A glutamate in a loop of the target, with an arginine beside it, was the landmark of this site: in the starting model, both chains of an antibody Fv closed around it. The target was a Uma2 family endonuclease from Aphanizomenonaceae, or possibly one domain of it. Every structure and every judgement of binding here came from computational prediction rather than measurement.

Target: MPFYAIYEVEKSSVEVYHLVDGKYEKMPANERGHFPIPPMGVELGIQQDTEIPCLRWWTRDGEMLLTGNERADEQQRRADEQQQRADQERQQKEKLAAYLKSIGVNPDEIP

Starting Fv: VH: DVQLQESGPSLVKPSQTLSLTCSVTGDSIRNKWWSWIRKFPGNRLEYMGYVRSDRTTRYNPSLKSRISITRDTSKNQYYLDLNSVTTEDTATYYCANLNRGYWGQGTLVTVSA VL: DIVLTQSPATLSVTPGNSVSLSCRASQSIADSLHWYQQKSHESPRLLIKFASTRLSGIPSRFSGSGSGTDFTLSINSVETEDFGMYFCQQNYYSPTTFGGGTKLEIK

Here is the predicted structure of the unmutated complex.
């Protein structure tokens, strides 16, 4: 087994060891503070931006791997943001149309 | 499209603090690694460090006592402060997200009396 | 710190010919070696990540190979727009380091 990890839950810290010449040596973190696991094509690292830090898997590009529930939540968030932008754009058009009407211009005749 | 743009003074006197701003548009700086890199005369690149939105930083040990990288998520900006500069700090400074290959245009900072 | 040694320092080539640029790491960095191109007065442009993965929009004449300590960037049939500096970069170990660069110039 070329890699093993020790996760200390209370400290929210992780140590990773990799096999070098028949002995396990402590692996230093990469630039992201993560531990690459090349045979798996992923990195092991702590998610720090939550109330309670937790151990996660990350892509090699530094993107956190999401659960199915998290992916669904993200899709909902994107849908909500698109709706909000559409509502804002509609409100701006309505304000402009009302202004043009108030000064005697037909909004439909603007190029 | 994501754009990064450096801003700040182009001339700094020795012993002063070099302060630069990176403005990010087209993406949030949250949950990402936002870096500063500099290129010296003679084309040598040096990684300086990063900041994350949770204020986690990691600095090149060669700069540890002089460097500070901070951020303001409400402005979608992050910042470089390099203390006690000398003429050897003359370089083009870039802000970047190295994981995605996004770089600013670079700003030349000259340290001269 | 991981030292990345690029060779040659300067490579003169006639457009249409093919070239290879070398980057050697002081210890194994697995495949965490990335290649940049930087032309005069421009920002670095990421060409290849993880030794061999070409980024979207990068011409197919660019390719990368290698793992561990020895890495190669190949440019088949060099075009005039390809002249400039090429840097390798690793982020397998902290701190991130860059190679000294190879200047690709017209012969």
């Amino acid at each position: 087994m070329p890699f093993y990890a020790i996760y200390e839950v209370e400290k929210s810290s992780v140590e990773v060891y990799h096999l070098v010449d028949g002995k396990y040596e402590k692996m230093p973190a990469n630039e992201r503070g993560h531990f690459p696991i090349p045979p798996m094509g992923v990195e092991l690292g702590i998610q720090q931006d939550t109330e309670i830090p937790c151990l996660r898997w990350w892509t090699r590009d530094g993107e956190m791997l999401l659960t199915g529930n998290e992916r669904a939540d993200e899709q909902q968030r994107r849908a909500d943001e698109q709706q909000q932008r559409a509502d804002q754009e509609r409100q701006q058009k309505e304000k402009l149309a009302a202004y043009l009407k108030s000064i005697g211009v037909n909004p439909d005749e603007i190029p | 499209d994501v754009q990064l743009q450096e801003s700040g003074p182009s001339l700094v006197k020795p012993s002063q603090t070099l302060s630069l701003t990176c403005s990010v548009t087209g993406d949030s700086i949250r949950n990402k690694w936002w870096s500063w890199i500099r290129k010296f005369p003679g084309n040598r690149l040096e990684y300086m460090g990063y900041v994350r939105s949770d204020r986690t930083t990691r600095y090149n040990p060669s700069l540890k006592s002089r460097i500070s990288i901070t951020r303001d998520t409400s402005k979608n900006q992050y910042y470089l402060d390099l203390n006690s500069v000398t003429t050897e700090d003359t370089a083009t400074y870039y802000c970047a997200n190295l994981n995605r290959g996004y770089w600013g245009q670079g700003t030349l900072v000259t340290v001269s009396a | 710190d991981i030292v990345l040694t690029q060779s040659p320092a300067t490579l003169s080539v006639t457009p249409g010919n093919s070239v290879s640029l070398s980057c050697r790491a002081s210890q194994s960095i697995a495949d965490s070696l990335h290649w940049y191109q930087q032309k005069s007065h421009e920002s670095p442009r990421l060409l290849i990540k993880f030794a061999s993965t070409r980024l979207s929009g990068i011409p197919s004449r660019f390719s990368g190979s290698g793992s561990g300590t020895d890495f190669t960037l190949s440019i088949n049939s060099v075009e005039t727009e390809d002249f400039g500096m090429y840097f390798c970069q690793q982020n397998y170990y902290s701190p991130t380091t860059f190679g000294g660069g190879t200047k690709l110039e017209i012969k």

HC and LC mark the binder's heavy and light chains, each numbered sequentially rather than by an antibody scheme. Target E31 lay among HC Y47, HC Y50, LC S94 and LC T96, while target R32 met HC W33 and HC N99. Nearby, target R60, D61 and E63 formed salt bridges with LC D31, LC K49 and HC R100, respectively. Each candidate was built on the incumbent, the best design up to that point.

When LC Y92N/Y93M was introduced into the starting design, predicted binding was essentially unchanged. In CDR-L3, Y92 had rested against target M27 and P36, whereas the shorter asparagine only grazed target A29 and N30. Methionine took over the contact of Y93 with target P28, suggesting that this proline did not need an aromatic partner. New hydrogen bonds to target E31 from HC R58, LC N91 and LC S94 brought no net gain, and the incumbent stayed.

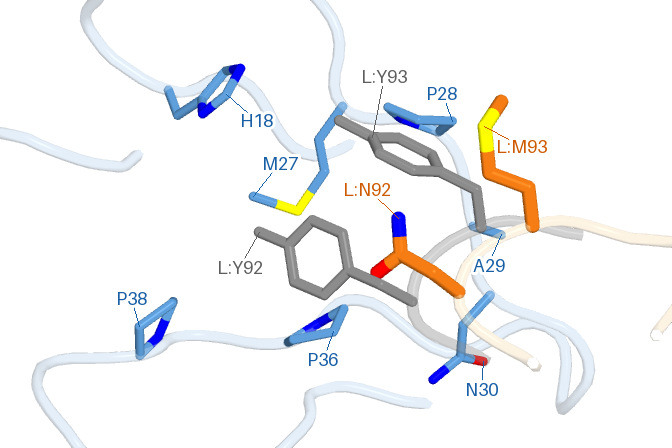
LC Y92N/Y93M near target M27, P28 and P36, with old side chains gray, new ones orange and target residues blue. Throughout, dashed lines are the polar contacts of just the one model drawn; a bond that most other predictions lack is treated as absent in the text.

Carrying HC S28D and LC F50H, the candidate was predicted to be a stronger binder, and it became the incumbent. In CDR-L2, histidine kept the phenylalanine's contact with target R60 and added a hydrogen bond to its backbone, something a phenyl ring cannot offer. HC position 28 had no lasting contact before or after. The same new bonds to target E31 appeared as in the previous candidate, so the histidine was the more plausible source of the gain, though it was not tested alone.

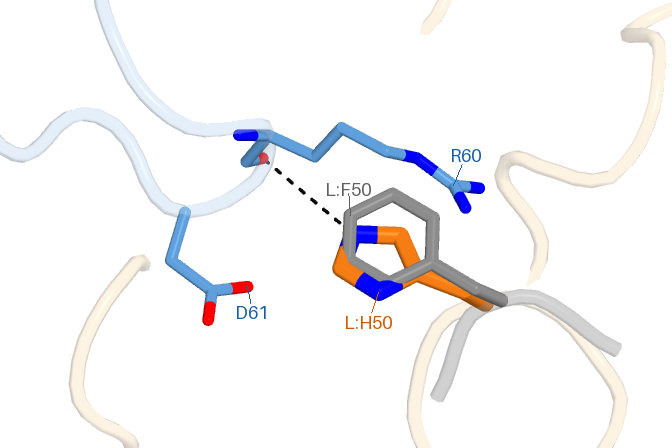
LC F50H beside target R60 and D61.

The candidate with HC R30G/N99I and LC T96A showed much poorer predicted binding and could not be placed reliably on the target. HC N99, in CDR-H3, had hydrogen-bonded to target R32, and LC T96 had bonded to target E31 through both backbone and side chain. Isoleucine and alanine stripped polar groups from beside these charges, a likelier cause than the loss of HC R30, which had no persistent contact.

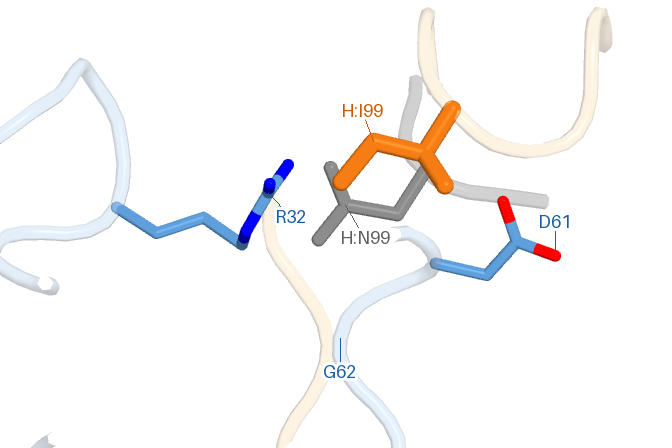
HC N99I with target R32, D61 and G62.

Binding was modelled for HC N99R and LC D31W, which together hurt it badly and left no dependable complex. Arginine would have put a long, positive side chain next to target R32, while tryptophan removed the CDR-L1 salt bridge to target R60. Either could have accounted for the loss.

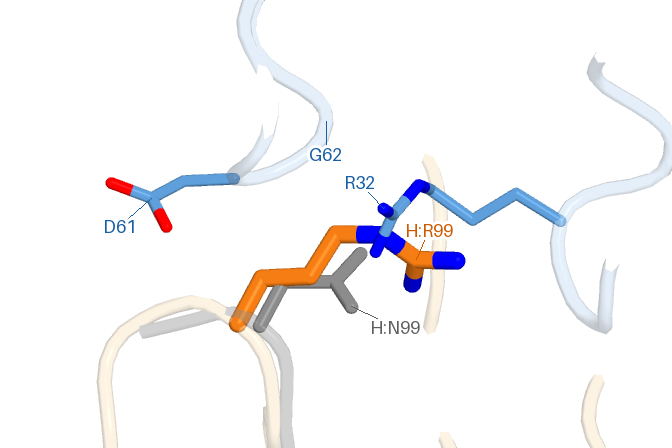
HC N99R near target R32, D61 and G62, with the variant laid onto the earlier design's pose.

Against the incumbent, LC Y92Q/Y93F roughly tied on predicted affinity and was not kept. Glutamine only brushed target P36, where tyrosine had made firm contact, and phenylalanine preserved the contact with target P28. LC S94 also lost some contact with target E31. Once again, this edge of the interface seemed forgiving.

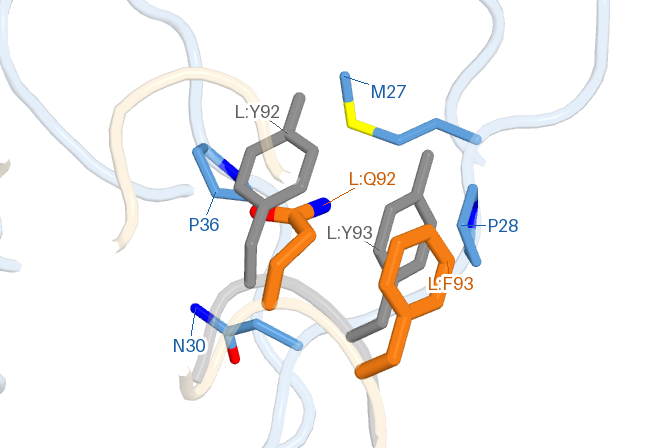
LC Y92Q/Y93F among target M27, P28, N30 and P36.

When HC Y50R/T56Y and LC N91H were introduced, predicted binding was greatly weakened and the pose became uncertain. HC Y50, in CDR-H2, had lain against target E31 and hydrogen-bonded to its backbone. Arginine might seem a natural partner for a glutamate, but it would have lacked the ring and brought positive charge near target R32. The other changes added bulk where HC T56 had skimmed target Q48 and where LC N91 had made a main-chain bond with target E31, so blame could not be assigned.

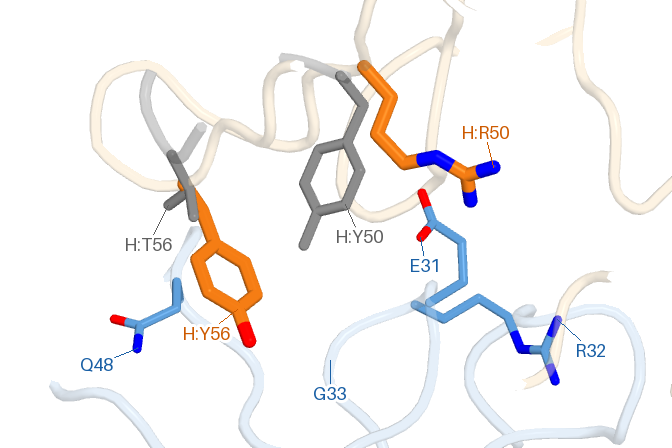
HC Y50R/T56Y with target E31, R32, G33 and Q48.

Carrying HC Y50M with LC D31Y/S94P, the Fv was expected to be a far weaker binder, and no trustworthy pose emerged. Methionine could not reproduce the tyrosine's bond to the target E31 backbone, and proline lacked the hydroxyl with which LC S94 could bond to that glutamate. The salt bridge to target R60 was removed as well.

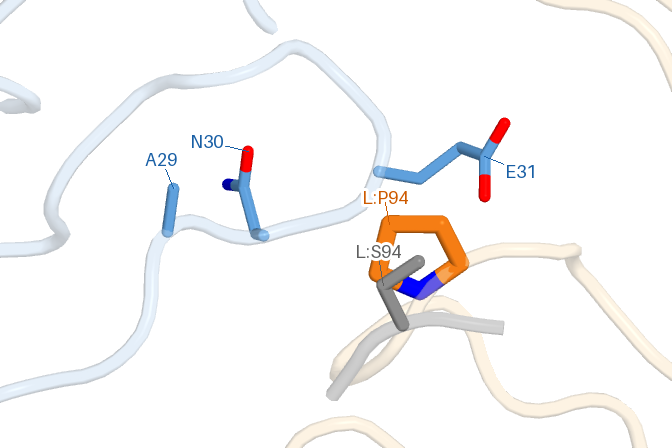
LC S94P beside target A29, N30 and E31.

The HC Y50R/N99T/R100I candidate showed far poorer binding in the prediction, with its placement unresolved. Besides replacing the tyrosine at target E31, it shortened the partner of target R32 and left target E63 facing a hydrocarbon instead of an arginine. Any of these losses might have been enough.

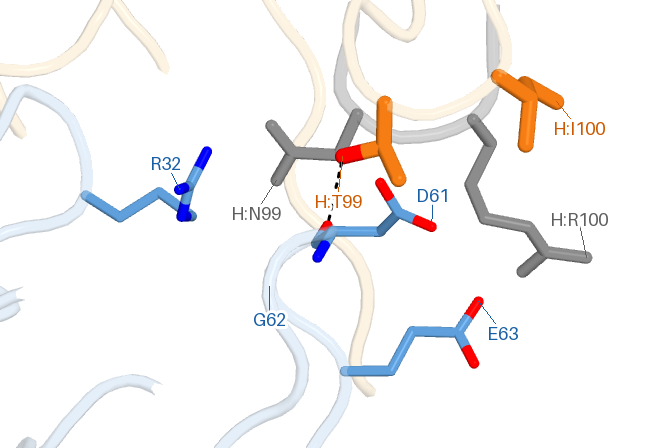
HC N99T/R100I near target R32, D61, G62 and E63.

Binding was computed for HC R30T/W33F with LC H50F, which hurt it severely and gave no credible pose. HC W33, in CDR-H1, had touched target R32, H34, W58 and G62 and hydrogen-bonded to the R32 backbone. Phenylalanine stayed aromatic but had no ring NH to donate. That made it the leading suspect, since the starting design had accommodated LC F50 and HC R30 had no regular target partner.

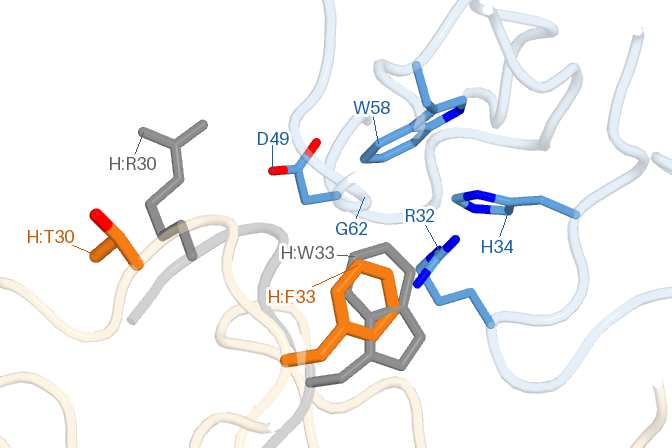
HC W33F/R30T with target R32, H34, D49, W58 and G62.

Against the incumbent, HC R30K/N99D with LC N91Y lost on predicted affinity, though less drastically. Aspartate turned the hydrogen bond with target R32 into a salt bridge, and HC position 30 remained out of contact. However, LC Y91 gave up the main-chain bond with target E31, and bonds to that glutamate from HC R58 and LC T96 vanished, although HC Y47 gained one. The LC H50 bond to target R60 also went. The bulky tyrosine may have unsettled the E31 pocket by more than the new salt bridge could repay.

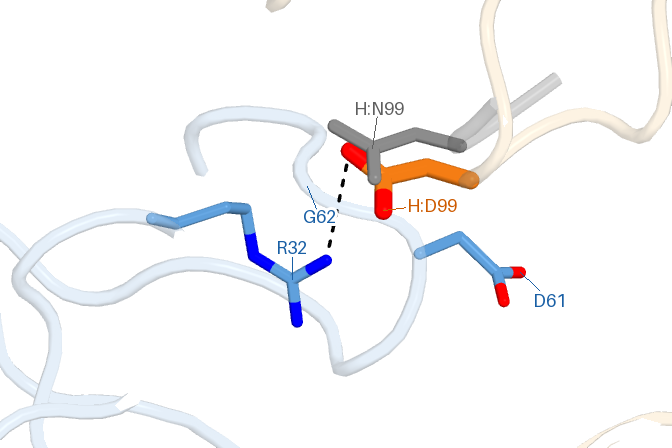
HC N99D beside target R32, D61 and G62.

When LC I29V/A30D/N91D was introduced, predicted binding improved, and this candidate became the incumbent. Aspartate, nearly the same shape as asparagine, kept the main-chain bond from position 91 to target E31 and added a salt bridge to target R32. This was the likeliest benefit, because LC V29 made no stable contact and LC D30 only skirted target P38. LC Y92 gained contact with target P28, while LC K49 lost some with target D61. LC H50 lost its bond to target R60, so that bond was apparently dispensable.

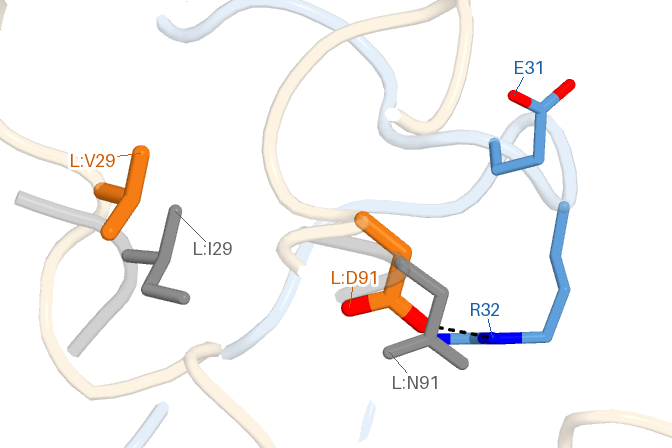
LC N91D/I29V with target E31 and R32.

Carrying HC R100E and LC T96D, the candidate was predicted to be a much weaker binder and found no convincing pose. Both changes put acid against acid: glutamate replaced the salt-bridge partner of target E63, and aspartate replaced the threonine bonded to target E31. Repulsion was the natural inference.

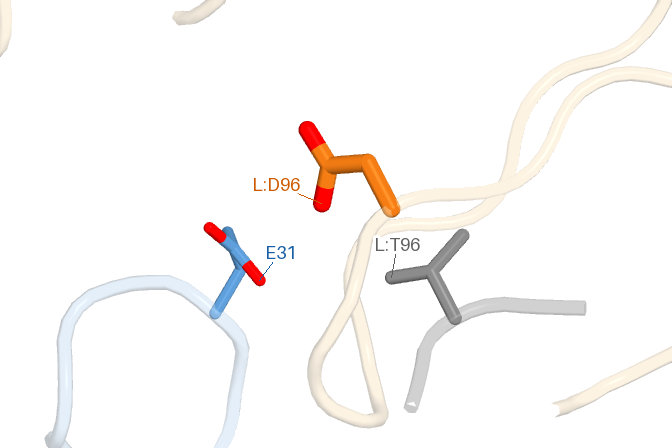
LC T96D next to target E31.

The HC R30Q/N31Y/Y50K candidate showed much poorer computed binding, and its position on the target was left in doubt. HC R30 had no settled contact, and HC N31 had only lightly met target D49, W58, G62 and M64, where a tyrosine might have been crowded. Lysine removed the ring and hydroxyl of HC Y50. Every candidate that replaced this tyrosine fared badly, though always with other changes alongside.

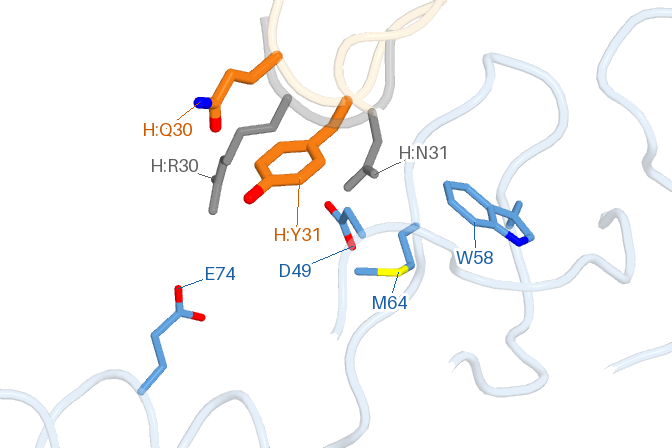
HC N31Y/R30Q near target D49, W58, M64 and E74, with the variant laid onto the earlier design's pose.

Binding was modelled for HC R100E with LC Y92F/S94Y, which hurt it greatly. Here the complex could still be read, and HC E100 sat close to target E63, like charge against like. LC Y94 touched target E31 but lost the serine's hydrogen bond, while HC Y47 gained one. LC F92 kept contact with target P36 but not P28. Given the earlier tolerance at position 92, the charge reversal and the serine replacement were the more probable causes.

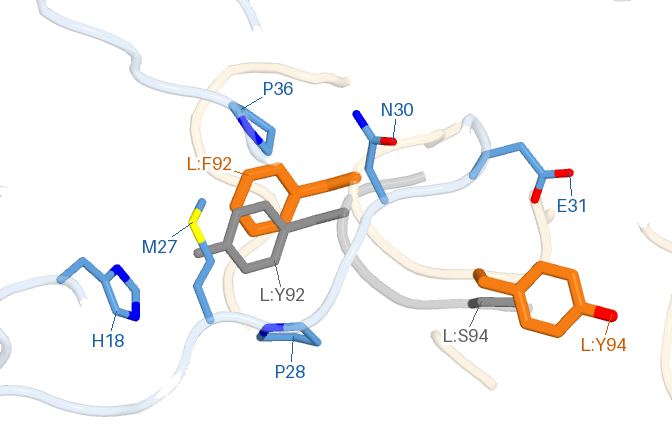
LC Y92F/S94Y with target M27, P28, E31 and P36.

Against the incumbent, HC W33H/D54A/L98N won on predicted affinity and was adopted. Histidine gave up the tryptophan's contacts with target H34 and W58, but stayed against R32 and G62 and hydrogen-bonded to the G62 backbone. HC Y50 now lay against target R32 and bonded to its backbone, and HC R52 bonded to target H34. A smaller ring that could still donate a hydrogen bond may have let CDR-H2 settle closer. HC A54 dropped a contact with the like-charged target D49, perhaps relieving repulsion, and HC position 98 stayed out of contact. The individual contributions remained unknown.

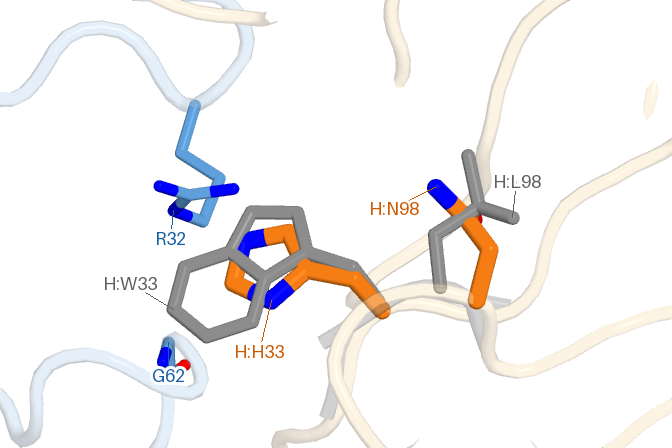
HC W33H/L98N with target R32 and G62, with the old binder laid onto the new pose.

That candidate was the best overall, with a confidently modelled interface and far better predicted binding than the start. It carried HC S28D/W33H/D54A/L98N and LC I29V/A30D/F50H/N91D.

Final Fv: VH: DVQLQESGPSLVKPSQTLSLTCSVTGDDIRNKHWSWIRKFPGNRLEYMGYVRSARTTRYNPSLKSRISITRDTSKNQYYLDLNSVTTEDTATYYCANNNRGYWGQGTLVTVSA VL: DIVLTQSPATLSVTPGNSVSLSCRASQSVDDSLHWYQQKSHESPRLLIKHASTRLSGIPSRFSGSGSGTDFTLSINSVETEDFGMYFCQQDYYSPTTFGGGTKLEIK

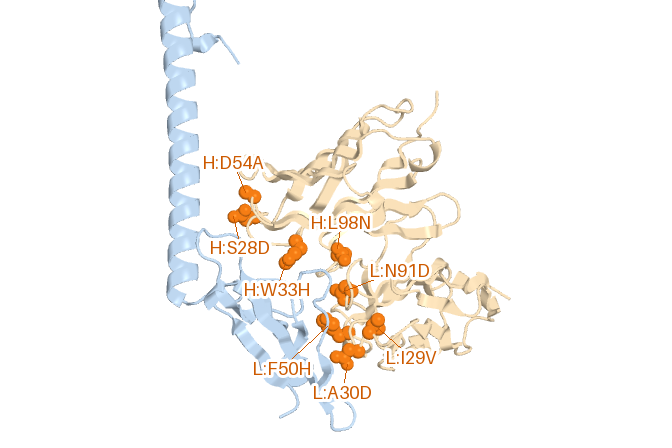
The whole final complex, with the target pale blue, the binder pale orange and side chains that differ from the start as orange spheres.

The predictions favored a binder built around target E31 and R32, with the caveat that no change was tested alone. E31 was best served by tyrosine at HC 50 and small hydroxyl side chains at LC 94 and 96, supported by HC Y47 and R58. R32 suited aspartate at LC 91, asparagine at HC 99, and a ring able to donate a hydrogen bond at HC 33, with histidine in the best design. Around that core, the favored designs kept charges paired: LC D31 with target R60, LC K49 with target D61, HC R100 with target E63 and, in the final model, HC R52 with target D49. LC 92 and 93, facing the target's prolines, offered the most evident freedom. The changes to avoid were acids facing target E31 or E63, added positive charge near target R32, bulk at LC 91 or 94, and any loss of HC Y50 or of the core's hydrogen-bonding groups.